# Edits to a minibinder against a DUF3775 domain-containing protein

The binder covered a largely helical surface of a DUF3775 domain-containing protein from Legionellaceae, where aromatic side chains lay among many acidic groups and a few arginines. The 63-residue starting design met this surface with two helices.

Target sequence: MLNIDTETICDLLDKARQFQAKEEVSFPEETAEMDSLYVLADHQDDPVYQEVVEYIDDLRPDQQATLVALMYLGRGDYSQDEWEDAFNFAQDELTKCTGEYLLSRPSVADDIERGLNILGISYRE

Starting binder sequence: MTAREFFQQRVRLYESFIAQILANLAELAAQGETGSKKYKFYERELTAFRKELTMAKRRLAAA

Predicted starting complex, target first:
């Protein structure tokens, strides 16, 4: 049983994907590193990014640890039977900028979704 | 905020995370824990953040 409502997690994932899709448009193709066009220059003024970062940072520390631990589980850093270990580690290692930490990782939404699936939690279809 | 300012902040953020990871790795090494699961986790984190820092620096230089 998670200390964050599953629907809330899903909403956060949808918003993270929305922001990260905009970032992909701004830097089209993985091969456009040095000659990329910075078409959308003001990512920090994106209301979706700010909304998600602020929401995550306003969560209780144990709730923030849940999101981080789900990401670790979905990445494969911990196995299914190691959930408590992942949570305790995430809680001990929390930073003051968890929202930025999570959104700085381009696969965060996929990782958290995968973590929910590993725990057997059905959240949308 | 401009793209340059955004990537400047991201570079600082990644540098801070890397510094913390290096300190954690040094502490674990001093405890003889270089074979531990925690040490290997931080090594993976270090590799991931160094990759992201490199990308952020490239984007900053282009901004």
């Amino acid at each position: 049983m998670l200390n964050i409502d599953t629907e809330t997690i899903c909403d956060l994932l949808d918003k993270a994907r929305q922001f990260q899709a905009k970032e992909e448009v701004s830097f089209p193709e993985e091969t456009a590193e040095m000659d990329s066009l910075y078409v959308l220059a003001d990512h920090q003024d994106d209301p979706v990014y700010q909304e998600v970062v602020e929401y995550i940072d306003d969560l209780r520390p144990d709730q923030q640890a849940t999101l981080v631990a789900l990401m670790y589980l979905g990445r494969g850093d911990y196995s299914q039977d190691e959930w408590e270990d992942a949570f305790n580690f995430a809680q001990d290692e929390l930073t003051k900028c968890t929202g930025e930490y999570l959104l700085s990782r381009p696969s965060v939404a996929d990782d958290i979704e995968r973590g929910l699936n590993i725990l057997g939690i059905s959240y949308r279809e | 905020m401009t793209a340059r300012e955004f990537f400047q902040q991201r570079v600082r953020l990644y540098e801070s995370f890397i510094a913390q990871i290096l300190a954690n790795l040094a502490e674990l090494a001093a405890q003889g824990e270089t074979g531990s699961k925690k040490y290997k986790f931080y090594e993976r984190e270090l590799t991931a953040f160094r990759k992201e820092l490199t990308m952020a620096k490239r984007r900053l230089a282009a901004a």

All structures and outcomes below were computed, not measured in an assay.

## A48G

Carrying A48G, the binder was predicted to attach about as firmly as the starting design, which remained the running best. Ala48, in binder helix 2, only grazed target Arg105, and Gly48 kept no stable contact. The methyl group apparently contributed little.

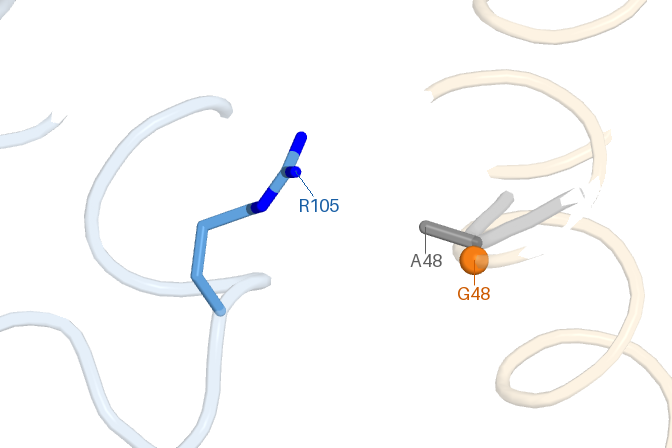
A48G beside target Arg105, with the old side chain in gray, the new in orange and target residues in blue. These views use one predicted model apiece and draw its polar contacts as dashes; the description keeps to bonds found in a majority of the models.

## Q9M + N24K

With Q9M + N24K, modelled association was favored over the running best. In binder helix 1, Gln9 had lacked a lasting partner, whereas Met9 lay against target Tyr49. Asn24 had only brushed target Glu93, whereas Lys24 formed a salt bridge with it. A flexible nonpolar chain suits an aromatic ring and a long cation suits a carboxylate, so either edit could have helped. Both were carried forward.

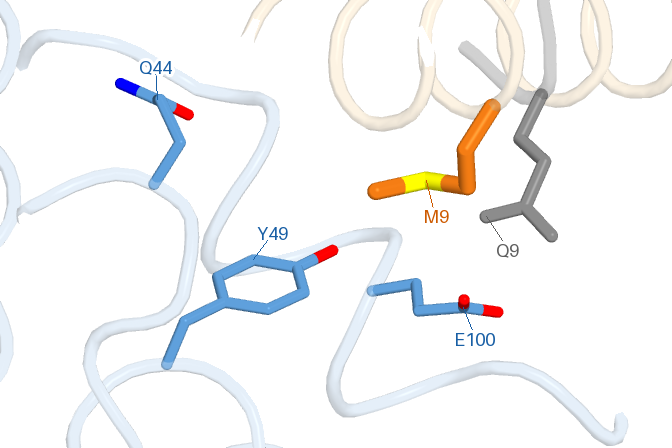
Q9M with target Gln44, Tyr49 and Glu100.

## E45W + R59F

Compared with the running best, E45W + R59F showed a predicted loss of affinity. Glu45, in binder helix 2, had formed salt bridges with target Arg75 and Arg105 and a hydrogen bond to Tyr101. In a different pose, Trp45 instead rested against target Leu37, Tyr101, Ser104 and Arg105. Further along the helix, Arg59 had packed against target Phe27 and hydrogen-bonded to its backbone, while Phe59 met target Tyr78. The new packing seemingly did not make up for the lost polar bonds, although neither edit was isolated.

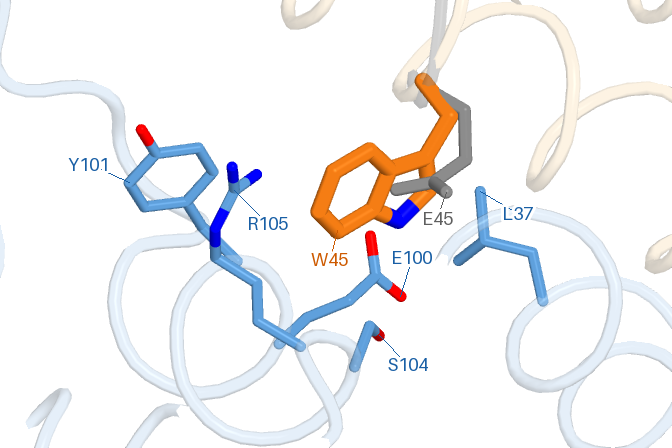
E45W with target Leu37, Tyr101, Ser104 and Arg105, the old binder laid onto the new pose.

## A3F

The A3F variant was computed to perform on par with the running best and was not kept. Ala3, early in binder helix 1, had no persistent contact, and Phe3 merely skimmed target Asp42, a poor partner for a nonpolar ring. Binder Met1 lost a backbone hydrogen bond with target Asp45, and binder Phe7 left target Phe27, at no evident cost.

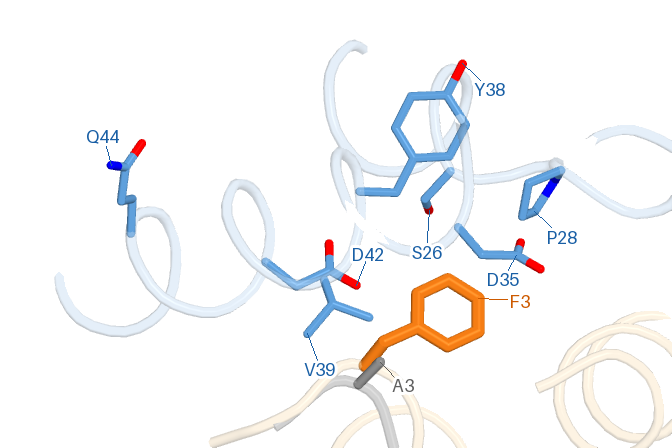
A3F with target residues including Tyr38, Asp42 and Gln44.

## A63Y

Relative to the running best, A63Y was expected to bind about the same and was set aside. The binder's terminal Ala63 had no regular partner, and Tyr63 scarcely reached target Tyr38. Binder Met1 lost its hydrogen bonding to target Asp45, and binder Arg59 its packing against target Phe27, suggesting that these peripheral contacts were dispensable.

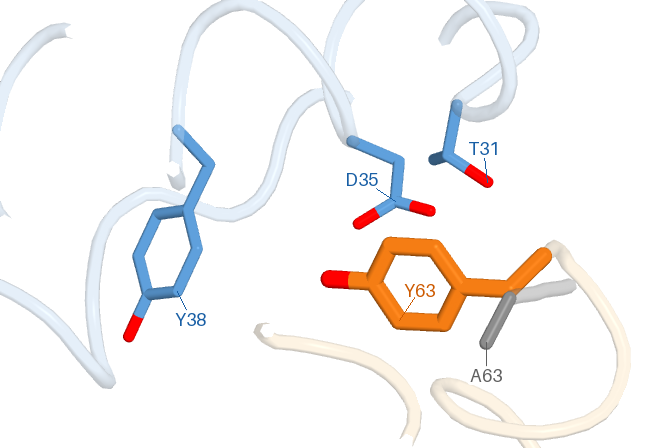
A63Y with target Thr31, Asp35 and Tyr38.

## Q20E + A48G

Carrying Q20E + A48G, the binder was predicted to attach more firmly, and both edits entered the running best. Gln20 in binder helix 1 had lightly touched target Thr95, as Ala48 had target Arg105, and neither replacement held a contact. Elsewhere, binder Phe17 gained packing against target Cys97, while binder Tyr42 lost packing against target Glu93. These changes did not clearly explain the gain. A48G alone had been neutral in the starting design, but Q20E was not tested separately.

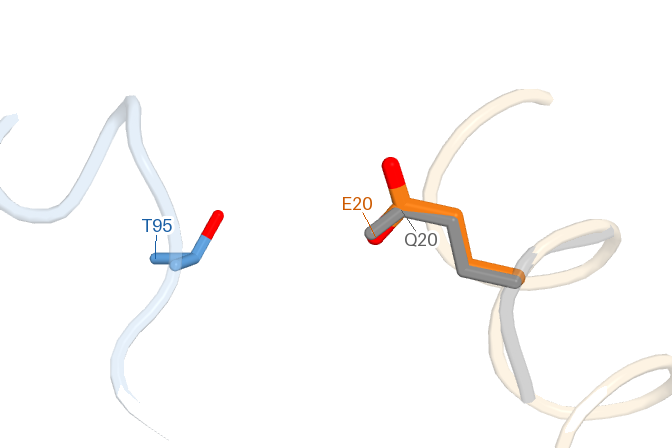
Q20E with target Thr95.

## M1G + K38R

For M1G + K38R, computed association was disfavored relative to the running best, and the pair was dropped. At the binder's N-terminus, a faint contact with target Asp45 became a faint one with Ala41. In binder helix 2, Arg38 stayed against target Phe89 but lacked the salt bridge that Lys38 had made with target Glu93. That loss may have mattered, though the glycine could also have contributed.

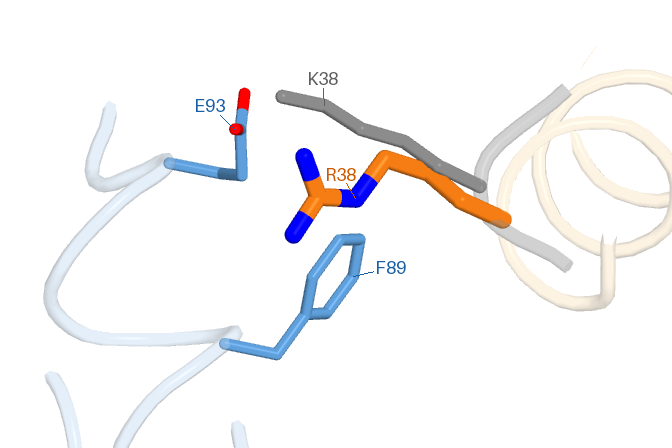
K38R with target Phe89 and Glu93.

## F6Y + F17I

Against the running best, F6Y + F17I showed a large loss of predicted affinity and was discarded. Both sites lay in binder helix 1. Phe6 had nestled against target Phe19 and Tyr49; Tyr6 kept Phe19 but traded Tyr49 for packing and a hydrogen bond with Glu23. Phe17 had lain against target Cys97 and Tyr101, whereas Ile17 only grazed Ser104. The shorter, branched chain probably could not fill the ring's place, although the two effects were not separated.

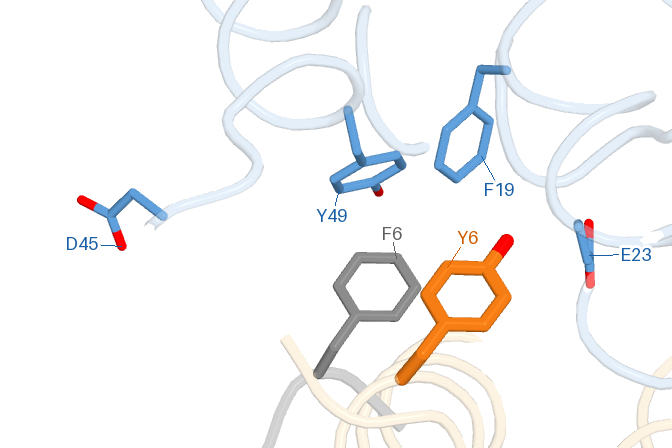
F6Y with target Phe19, Glu23, Asp45 and Tyr49.

## F7K

The F7K variant was predicted to perform far better and became the running best. In binder helix 1, Phe7 had marginal contact with target Glu23, and Lys7 had equally light contact with target Ser26 and Asp42. Nearby, binder Arg10 gained packing against target Phe19 and Tyr49, and binder Phe17 against target Glu100. A positive charge plausibly suited this acidic neighborhood and let the helix settle more closely, even without a salt bridge of its own.

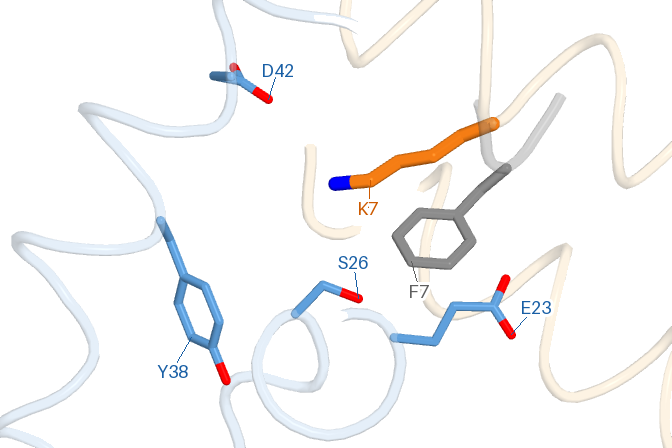
F7K with target Glu23, Ser26, Tyr38 and Asp42.

## K51E

K51E was expected to bind much like the running best and was not retained. Neither Lys51 nor Glu51, in binder helix 2, engaged the target consistently, which probably explained why reversing the charge was tolerated.

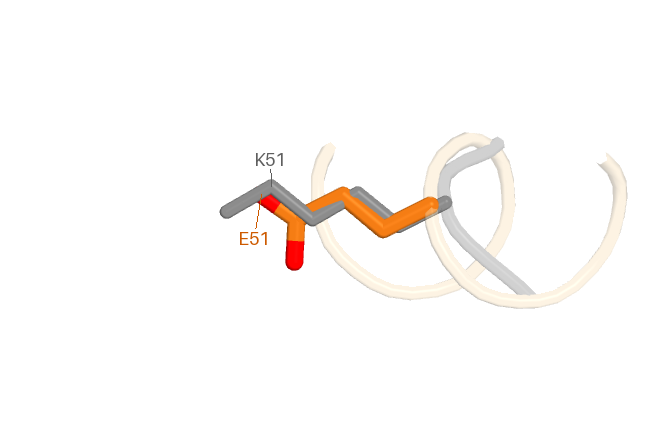
K51E, with no target residue close enough to be drawn.

## M1Y + R58Y

Carrying M1Y + R58Y, the binder was predicted to attach far less firmly, so the running best stood. Binder Met1 had packed against target Asp45 and shared a backbone hydrogen bond with it; Tyr1 packed and bonded with Asp46 instead. Late in binder helix 2, Arg58 had leaned on target Phe27, while Tyr58 found no stable partner. Either the shifted terminus or the lost contact could have been responsible.

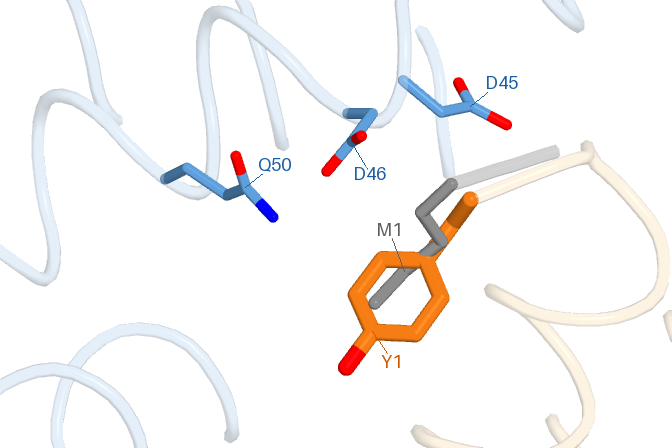
M1Y with target Asp45, Asp46 and Gln50.

## F17E + A63N

For F17E + A63N, modelled association was strongly disfavored relative to the running best, and neither edit was kept. The variant could not be placed reliably on the target, leaving its contacts unknown. Binder Phe17 had sat against target Glu100, Tyr101 and Ser104, while binder Ala63 had been free. Replacing the ring with a carboxylate beside Glu100 was the likelier cause, though unproven.

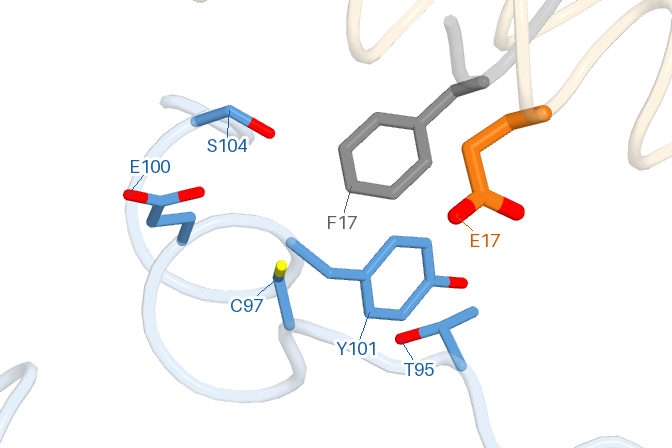
F17E with target Cys97, Glu100, Tyr101 and Ser104.

## Y42F

Compared with the running best, Y42F showed essentially no change in predicted affinity and was not adopted. Tyr42, in binder helix 2, had packed against target Phe89 and hydrogen-bonded to Glu93. Phe42 packed against both, suggesting that the ring sufficed without its hydroxyl.

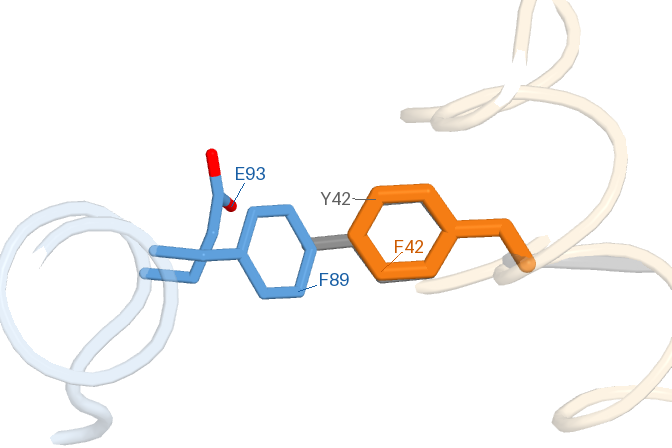
Y42F with target Phe89 and Glu93.

## R10G + A63G

The R10G + A63G variant was computed to perform far worse than the running best and was dropped. Arg10, in binder helix 1, had packed against target Phe19 and Tyr49, formed a salt bridge with Glu23 and hydrogen-bonded to the Leu103 backbone. Gly10 did none of this, while binder position 63 stayed unengaged. The pose shifted, and binder Phe17, Met55 and Arg59 lost interactions with target Glu100, Phe27 and Glu23, respectively. Removing the arginine probably dominated, although it was not tested alone.

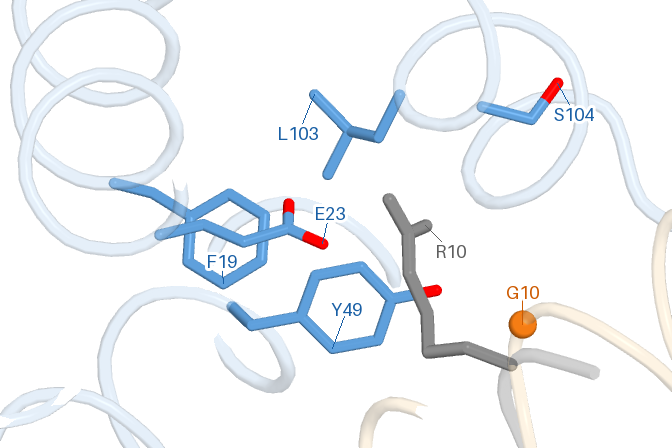
R10G with target Phe19, Glu23, Tyr49 and Leu103.

## F17G

Relative to the running best, F17G was expected to bind far worse and was discarded. Without the binder's ring against target Glu100, Tyr101 and Ser104, no dependable arrangement of the complex emerged. This single edit tied the loss to position 17, presumably through missing packing and perhaps through glycine's tendency to loosen a helix.

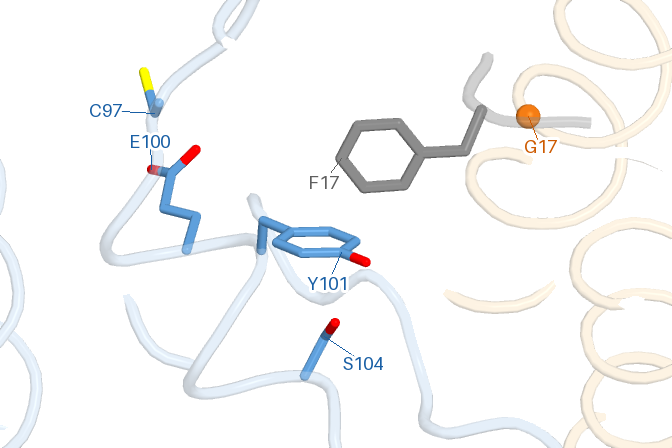
F17G with target Cys97, Glu100, Tyr101 and Ser104.

## F17Q + R59M

Carrying F17Q + R59M, the binder was predicted to attach far less firmly, and the running best was unchanged. The placement was again too uncertain to assign contacts. Gln17 lacked the aromatic face of binder Phe17, and Met59 lacked the charge of binder Arg59, which had formed a salt bridge with target Glu23 and packed against Glu23 and Phe27. The result fitted a need for the ring, though R59M may have added to the loss.

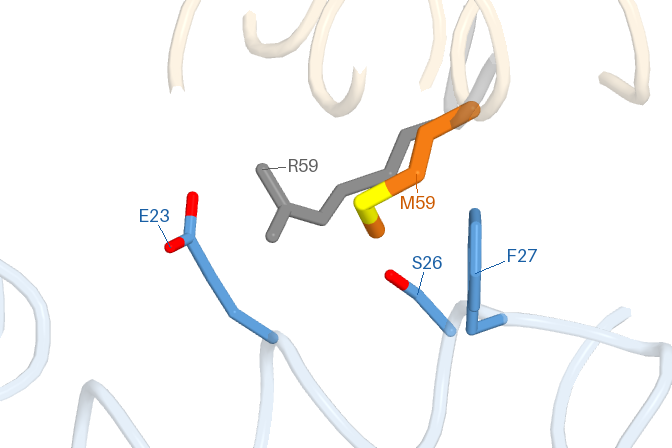
R59M with target Glu23, Ser26 and Phe27, the variant laid onto the earlier design's pose.

## F7K + Q9M + Q20E + N24K + A48G

The overall best design combined these five edits. It was predicted to bind far better than the start, with a confidently modelled interface.

Final binder sequence: MTAREFKQMRVRLYESFIAEILAKLAELAAQGETGSKKYKFYERELTGFRKELTMAKRRLAAA

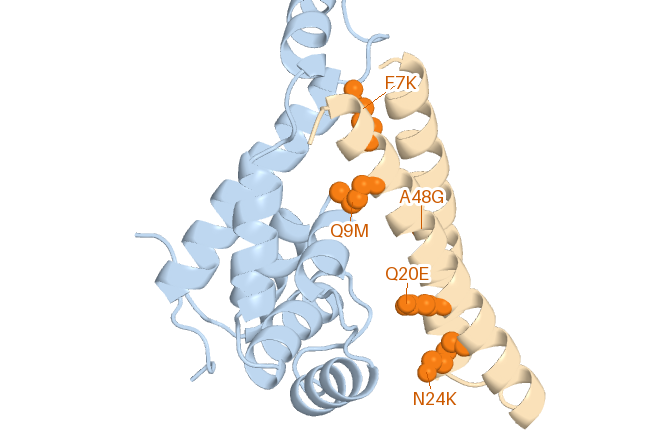
The final complex, with the target in pale blue, the binder in pale orange and side chains that differ from the start as orange spheres.

On binder helix 1, the predictions favored an aromatic Phe17 against target Glu100, Tyr101 and Ser104; every variant that replaced it fared far worse. They also favored lysine over phenylalanine at position 7, near target Asp42. Paired edits supported, less directly, a long cationic Arg10 reaching target Phe19, Glu23 and Tyr49, a nonpolar Met9 at target Tyr49, and a positive Lys24 at target Glu93. Glu20 with Gly48 was favored for unclear reasons.

On binder helix 2, the favored design placed rings at positions 41 and 42 against target Phe89, with tyrosine or phenylalanine serving at 42, and Phe49 against target Tyr101 and Arg105. Binder Lys38 paired with target Glu93, the acidic binder Glu45 with target Arg75 and Arg105, and binder Arg58 and Arg59 covered target Phe27. The predictions argued against removing Phe17 and, from paired edits only, against stripping Arg10 or exchanging charged contacts for aromatic bulk. Added rings at binder positions 3 and 63 and a charge reversal at 51 brought no predicted benefit.